# Point mutations in a minibinder against a DUF2110 family protein

The target is a DUF2110 family protein from a Nitrososphaeria archaeon.

Target sequence: MLVIWVPGEKHDKVLSRILSDDLASRASVISRDAKLLTGREGYYIRVMGTEEQETRAKELVGEDGRVVTGAELEEVVKALKEEDERSLSGMGLLFGGG

Starting binder, a 93-residue minibinder: DLENLSDDELKEIIFQPAYSFLRDFVDKELKGGIKDREELIKKLEKAFIDFQKAMFEEFEKFEDPERLKRLSEIQSKKAFENAVQWVSFKLKQ

Here is the predicted structure of the unmutated complex.
Amino acid sequence: MLVIWVPGEKHDKVLSRILSDDLASRASVISRDAKLLTGREGYYIRVMGTEEQETRAKELVGEDGRVVTGAELEEVVKALKEEDERSLSGMGLLFGGG
Amino acid sequence: DLENLSDDELKEIIFQPAYSFLRDFVDKELKGGIKDREELIKKLEKAFIDFQKAMFEEFEKFEDPERLKRLSEIQSKKAFENAVQWVSFKLKQ
Repeated sequence: MLVIWVPGEKHDKVLSRILSDDLASRASVISRDAKLLTGREGYYIRVMGTEEQETRAKELVGEDGRVVTGAELEEVVKALKEEDERSLSGMGLLFGGG
Repeated sequence: DLENLSDDELKEIIFQPAYSFLRDFVDKELKGGIKDREELIKKLEKAFIDFQKAMFEEFEKFEDPERLKRLSEIQSKKAFENAVQWVSFKLKQ
């Protein structure tokens, strides 16, 4: 799993670069306002796929963003996991009738 | 064996078919001439619901279908989000 931070003004450019690439664009590419996840300015782009897809995405980001590591990465992963769990709670009521 | 894989391994295996299906659906509708974002997303949402229902029916055949359904629901929603992102990207080109 790759997590990138980008400044707000670079977000659309970086995202478009990833989506234009035949390999990286096939990964799970999720963009989130960093303020909502960690209180920081800018955006997180999470790329989850094959090692090749994630490596390609990292190359495409270049110097326009920062690879997220350490405690910041743990914060982002935790926030995304909590988001997923909230989504299931709402959806569980809709699909429970089977 | 699918049920012996970790949740992280399953997420990738579930996401890819869902996203490929929804992305191919978008590309087909665009080739067919649709240009209205809201109309395309409405059609995409219907395709997503049908796909997710079919996946749930397939997972009923496994020993622990609730785990597979839970992971599928999460990854299918991410695939739908990626497909909506793909719609926006393609319409700007």

The structures, contacts and effects described here are all computed by a structural model; they are likely, but nobody has verified them by experiment.

1. The first mutation is K78H, in helix 3 of the binder. In the starting design, K78 lies against the target's I30 and forms a salt bridge with the target's D84, but it also sits close to a like charge, the target's R46. Should the binder carry K78H, its affinity for the target is predicted to rise. H78 still rests on I30 and hydrogen-bonds to D84. Nearby, the binder's K77 trades its hydrogen bond to the backbone of S87 for simple contact with that residue. The likely gain is that histidine, mostly neutral at ordinary pH, keeps the useful partners while easing the repulsion from R46. H78 is carried forward into the working design.

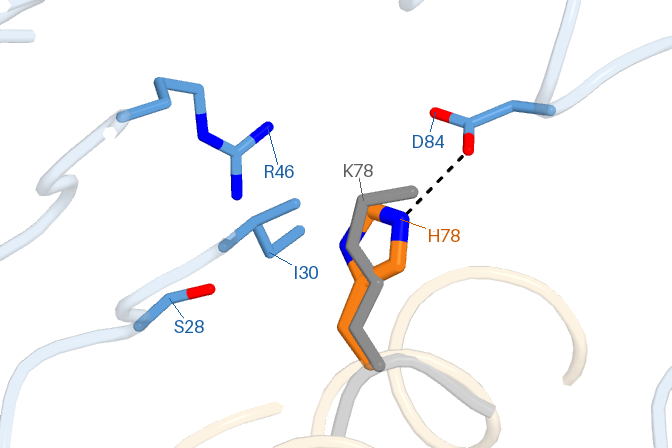
Close-up of K78H, with the old side chain in gray, the new one in orange and the target's S28, I30, R46 and D84 in blue. The close-ups each come from a single predicted structure, whose polar contacts are dashed; a bond that most other predictions lack is treated as absent in the text.

2. Next comes N82Y, one helical turn further along helix 3. The side chain of N82 hydrogen-bonds to the backbone of the target's V29 and touches V29 as well. In the N82Y variant, the binder's hold on the target is predicted to be much weaker. Y82 reaches L19, S25 and V29 and hydrogen-bonds to the backbone of S25, but its neighbors pay: Y19 loses its contact with R26, and Q85 loses both its contact with L19 and its hydrogen bond to the backbone of V29. Tyrosine is probably too bulky for this spot. The working design keeps N82.

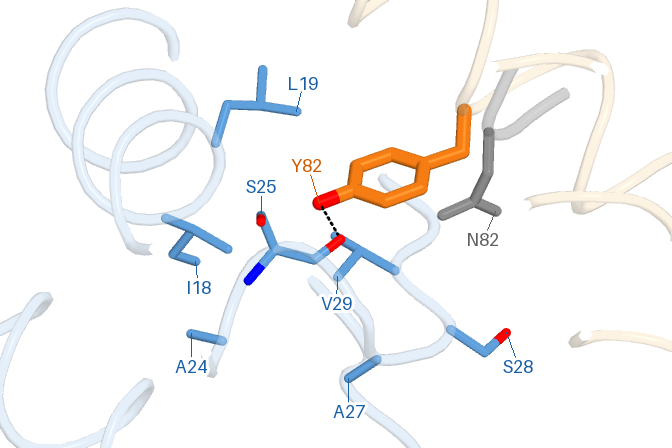
Close-up of N82Y with the target's I18, L19, A24, S25, A27, S28 and V29.

3. F89W swaps one aromatic residue for a larger one near the end of helix 3. F89 sits against the target's S16, L19 and S20. Given F89W, the variant is expected to fall short of the working design in binding the target. The contacts alone don't show why: W89 touches the same three residues and adds a hydrogen bond to S16. One possibility is that the larger ring system fits less comfortably in the space phenylalanine fills. F89 stays.

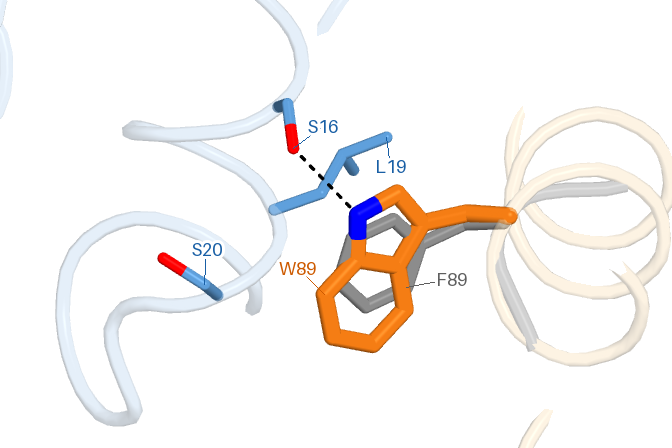
Close-up of F89W with the target's S16, L19 and S20.

4. E73D shortens an acidic side chain in helix 3 by one carbon and keeps its charge. E73 rests against the target's L88. E73D seems to leave affinity about where it was, by the model's estimate. D73 still meets L88 and also touches M91, while the binder's K77 regains a hydrogen bond to the backbone of S87. With the charge unchanged and the contact with L88 kept, a small effect is unsurprising. The mutation is not carried forward.

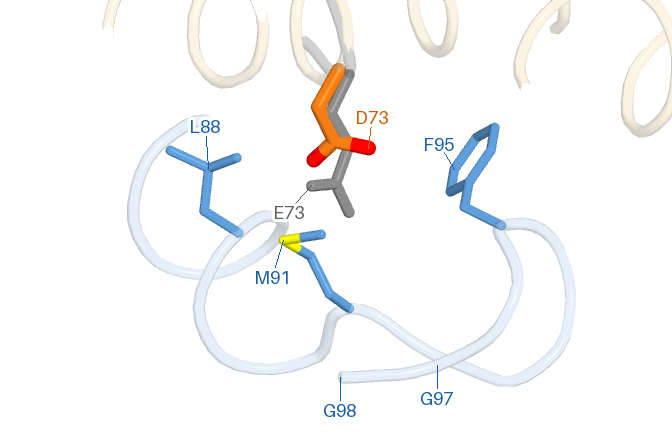
Close-up of E73D with the target's L88, M91, F95, G97 and G98.

5. Q16H is in helix 1, where the side chain of Q16 hydrogen-bonds to the backbone of the target's R26. The Q16H variant shows much poorer predicted binding. H16 makes no lasting contact with the target. The lost hydrogen bond is probably part of the cost, though it may not be all of it. The working design keeps Q16.

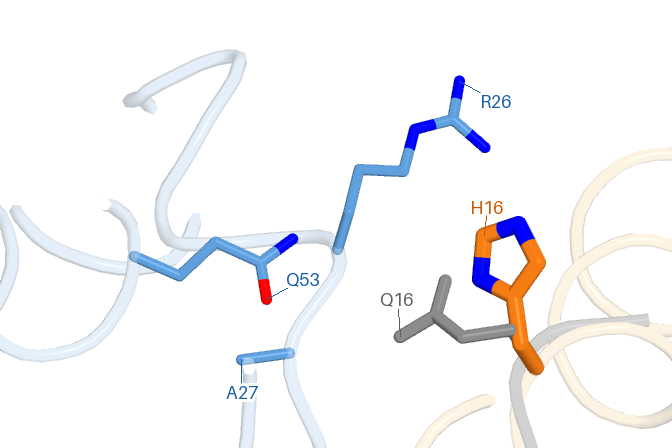
Close-up of Q16H with the target's R26, A27 and Q53.

6. F15K puts a positive charge in place of an aromatic ring in helix 1. F15 covers the target's A27 and S28. Provided F15K is present, the binder's hold on the target is predicted to loosen greatly. The model can't place K15 with any certainty, so its contacts can't be read. A long charged chain is a poor substitute for a greasy ring, which likely explains much of the drop. F15 stays.

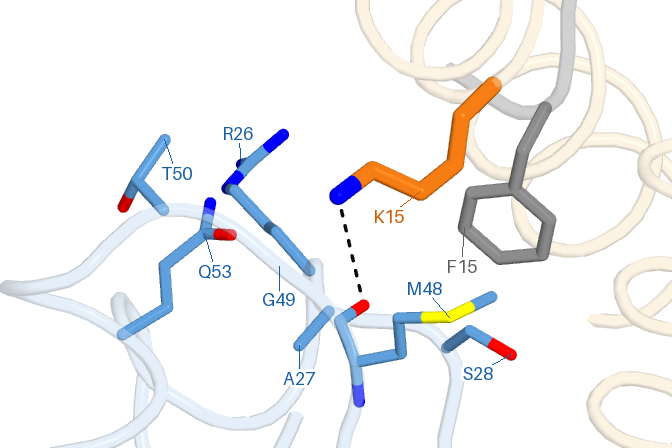
Close-up of F15K with the target's R26, A27, S28, M48, G49, T50 and Q53.

7. F15S tests the same position with a small polar residue, again replacing the ring that covers A27 and S28. Should the binder carry F15S, its affinity for the target is predicted to fall sharply. As with lysine, the new side chain has no reliable modelled position. Serine is too small to fill the space of a phenylalanine and offers little hydrophobic surface, the probable reason for the loss. The working design is unchanged.

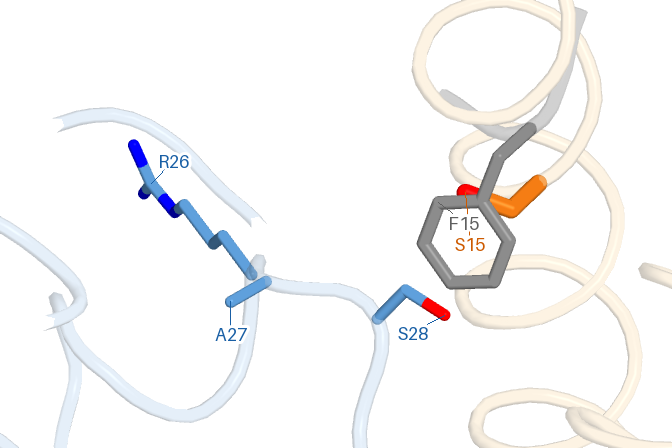
Close-up of F15S with the target's R26, A27 and S28.

8. F89I returns to the end of helix 3, replacing the ring that meets S16, L19 and S20 with a branched aliphatic side chain. In the F89I variant, the binder's hold on the target is predicted to be much weaker. I89 keeps only L19. Elsewhere, the binder's Q52 and F56 come into contact with the target's F95, while R23 loses its hydrogen bond to the backbone of S25. Isoleucine is hydrophobic but smaller and not aromatic, so it probably covers too little of the surface here. F89 is retained.

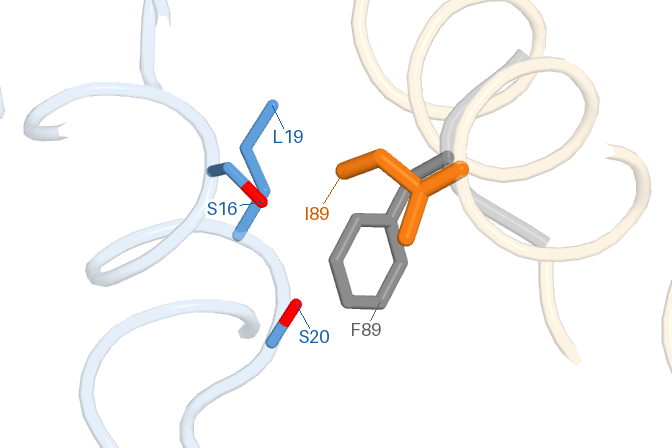
Close-up of F89I with the target's S16, L19 and S20.

9. R70H is at the start of the helix 3 contact surface, where R70 lies along the target's L88. Given R70H, the variant is expected to roughly equal the working design in binding the target. H70 gives up L88 and hydrogen-bonds to the target's E85 instead. One modest contact seems to be exchanged for another. R70 remains in the working design.

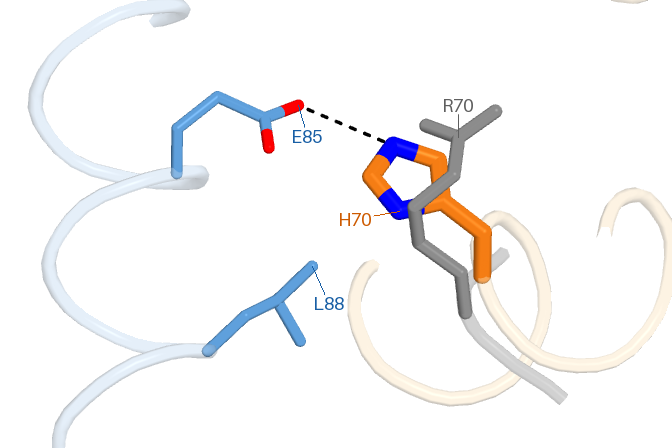
Close-up of R70H with the target's E85 and L88.

10. Y19H is in the middle of helix 1. The side chain of Y19 hydrogen-bonds to the backbone of the target's S25 and rests against R26. Y19H seems to diminish affinity severely, according to the model. H19 only grazes S25, R26 and A27, with no hydrogen bond, and the binder's Q85 loses its contact with L19. The smaller histidine ring probably can't replace both the reach and the surface of tyrosine. Y19 stays.

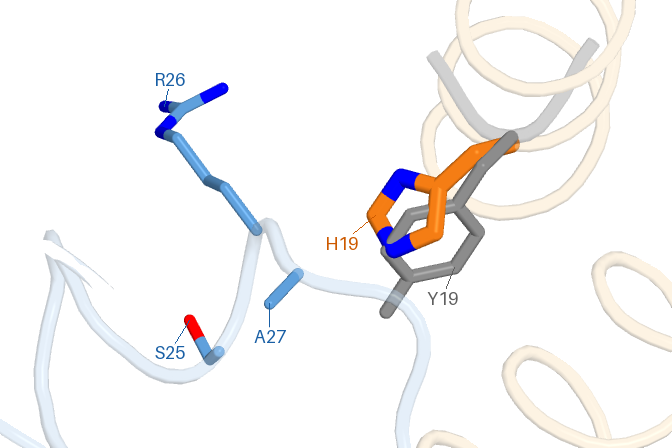
Close-up of Y19H with the target's S25, R26 and A27.

11. E81N removes a negative charge from helix 3. E81 forms a salt bridge with the target's R32. The E81N variant shows much poorer predicted binding. N81 has no stable partner on the target. The binder's E12 picks up contact with G49, while Q85 loses L15. The simplest explanation is charge: asparagine is neutral and can't form a salt bridge with R32. E81 is kept.

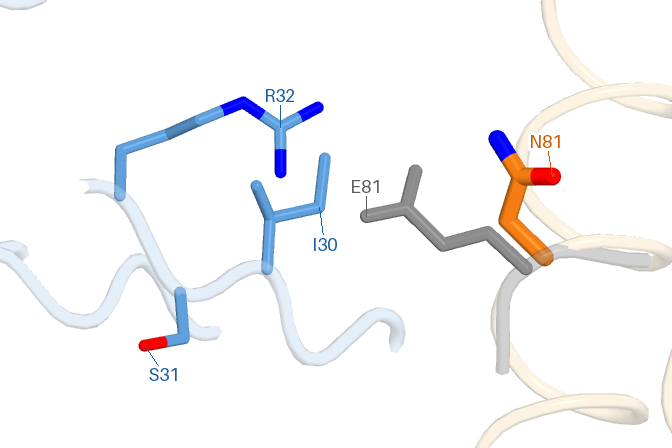
Close-up of E81N with the target's I30, S31 and R32.

12. N82L revisits the asparagine that hydrogen-bonds to the backbone of V29 and touches the same residue. Provided N82L is present, the binder's hold on the target is predicted to loosen greatly. L82 reaches L19 and V29, but the whole binder shifts. W86 now meets L19 and F89 meets L15, while Y19 loses R26 and R23 loses its hydrogen bond to the side chain of S25. Leucine's side chain can't hydrogen-bond, so the link to the V29 backbone is gone, a likely part of the cost. N82 stays.

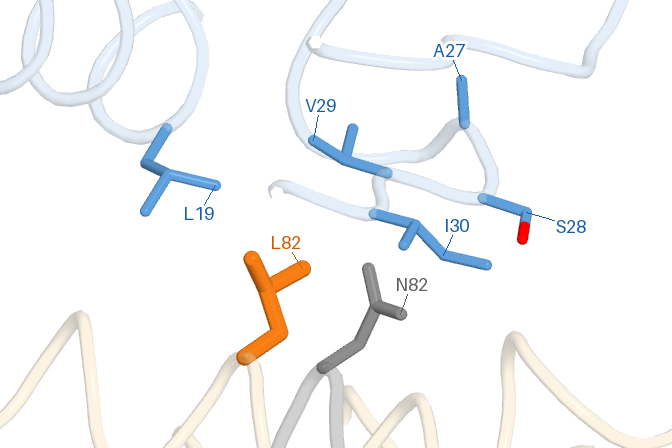
Close-up of N82L with the target's L19, A27, S28, V29 and I30.

13. R23L is at the far end of the helix 1 contact surface. R23 hydrogen-bonds to both the backbone and the side chain of the target's S25, and lies against R26 despite their like charges. Should the binder carry R23L, its affinity for the target is predicted to fall sharply. The position of L23 is too uncertain to interpret. Leucine would relieve the repulsion from R26, but it can't make the hydrogen bonds to S25, which probably matter more. R23 is retained.

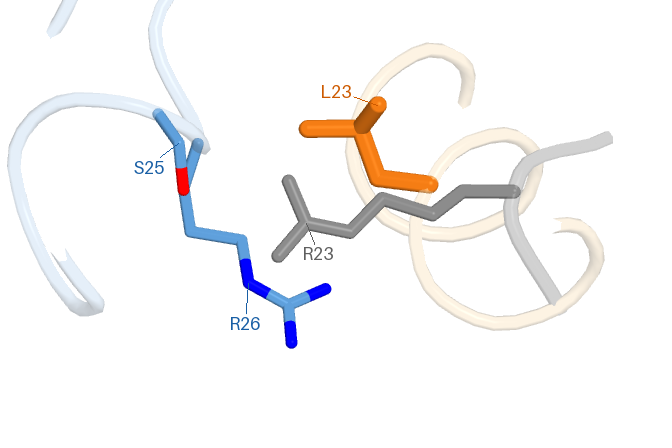
Close-up of R23L with the target's S25 and R26.

14. E12I replaces an acidic residue near the beginning of helix 1 with a hydrophobic one. E12 makes only marginal contact with the target's G49. In the E12I variant, the binder's hold on the target is predicted to be stronger. I12 sits firmly against G49, although the binder's Q16 loses its hydrogen bond to the backbone of R26. The gain probably comes from putting a hydrophobic side chain where a charged one had no partner. It also suggests that the Q16 hydrogen bond is not indispensable. I12 joins H78 in the working design.

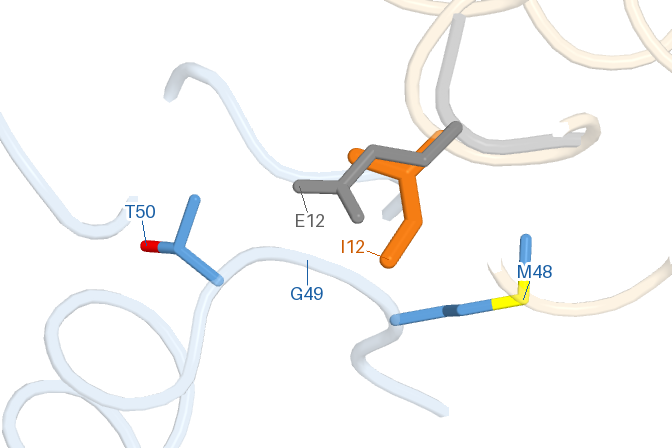
Close-up of E12I with the target's M48, G49 and T50.

15. N82T tries a smaller side chain that can still hydrogen-bond, in place of the asparagine that binds the backbone of V29. Given N82T, the variant is expected to fall short of the working design in binding the target. T82 keeps the hydrogen bond to V29, yet the binder shifts. Q52 now touches L94, F56 touches G92, and E73 hydrogen-bonds to the backbone of S89, while Q85 loses L19. The hydrogen bond alone is evidently not enough in the model, and the contacts don't settle what else asparagine provides. N82 stays.

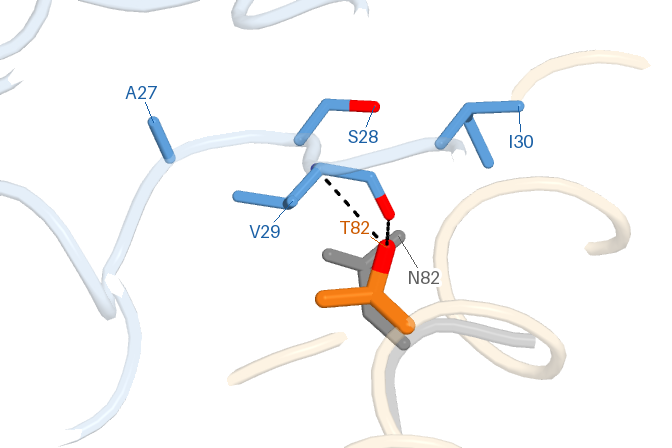
Close-up of N82T with the target's A27, S28, V29 and I30.

16. F15I replaces the ring over A27 and S28 with a smaller hydrophobic side chain. F15I seems to diminish affinity severely, again by prediction. I15 still meets S28 but loses A27. K77 gains a hydrogen bond to S87 and W86 reaches L19, but Q85 loses both L19 and its hydrogen bond to the backbone of V29, and F89 loses L19. Being hydrophobic is apparently not sufficient here; the size or flatness of the aromatic ring seems to matter too. The working design keeps F15.

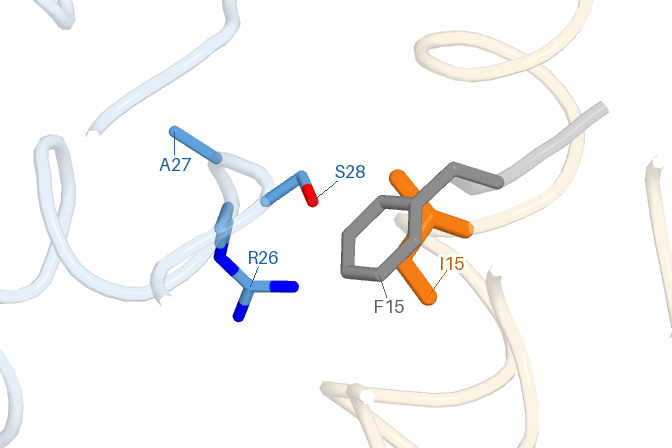
Close-up of F15I with the target's R26, A27 and S28.

The best design overall is therefore the starting binder with K78H and E12I, and it is predicted to bind far better than the start.

Final binder sequence: DLENLSDDELKIIIFQPAYSFLRDFVDKELKGGIKDREELIKKLEKAFIDFQKAMFEEFEKFEDPERLKRLSEIQSKHAFENAVQWVSFKLKQ

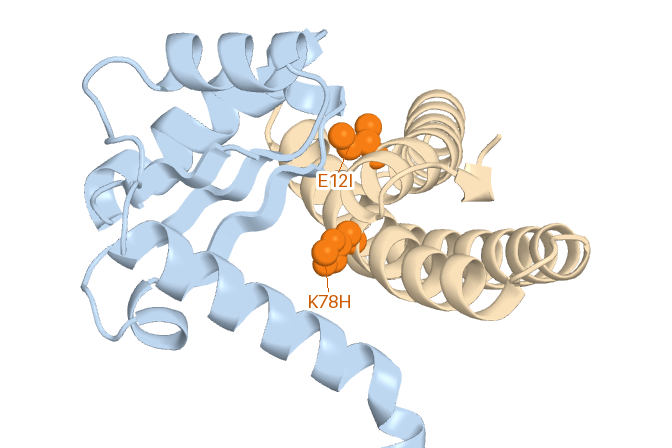
The whole final complex, with the target in pale blue, the binder in pale orange and the side chains that differ from the start shown as orange spheres.

What this target wants, as far as the predictions go, is a binder that presents two helices with distinct jobs. On helix 1, position 15 favors phenylalanine over A27 and S28; lysine, serine and isoleucine all fare far worse. Y19 and R23 work around S25 and R26, where the model favors side chains that can both hydrogen-bond and cover surface. Position 12, beside G49, favors a hydrophobic residue over an unpaired acid. Q16 is less clear: histidine is costly there, yet the design with I12 improves even without the Q16 hydrogen bond.

On helix 3, position 81 calls for a negative charge to pair with R32. Position 82 favors asparagine: tyrosine, leucine and threonine all lose ground, even though threonine keeps the hydrogen bond to V29. Position 89 favors phenylalanine against S16, L19 and S20, with tryptophan a lesser choice and isoleucine a much poorer one. Position 78 does better with histidine, which engages D84 without lysine's full charge near R46. Positions 70 and 73, near L88, tolerate the one change tried at each. I74, K77 and Q85 also touch the target, but no mutation tests them directly.

The predictions advise against trading the aromatic rings at 15 and 89 for smaller side chains, removing the charge at 81, or adding bulk at 82. They also caution against judging a mutation by its new contacts alone, since several variants gain contacts and still lose predicted affinity.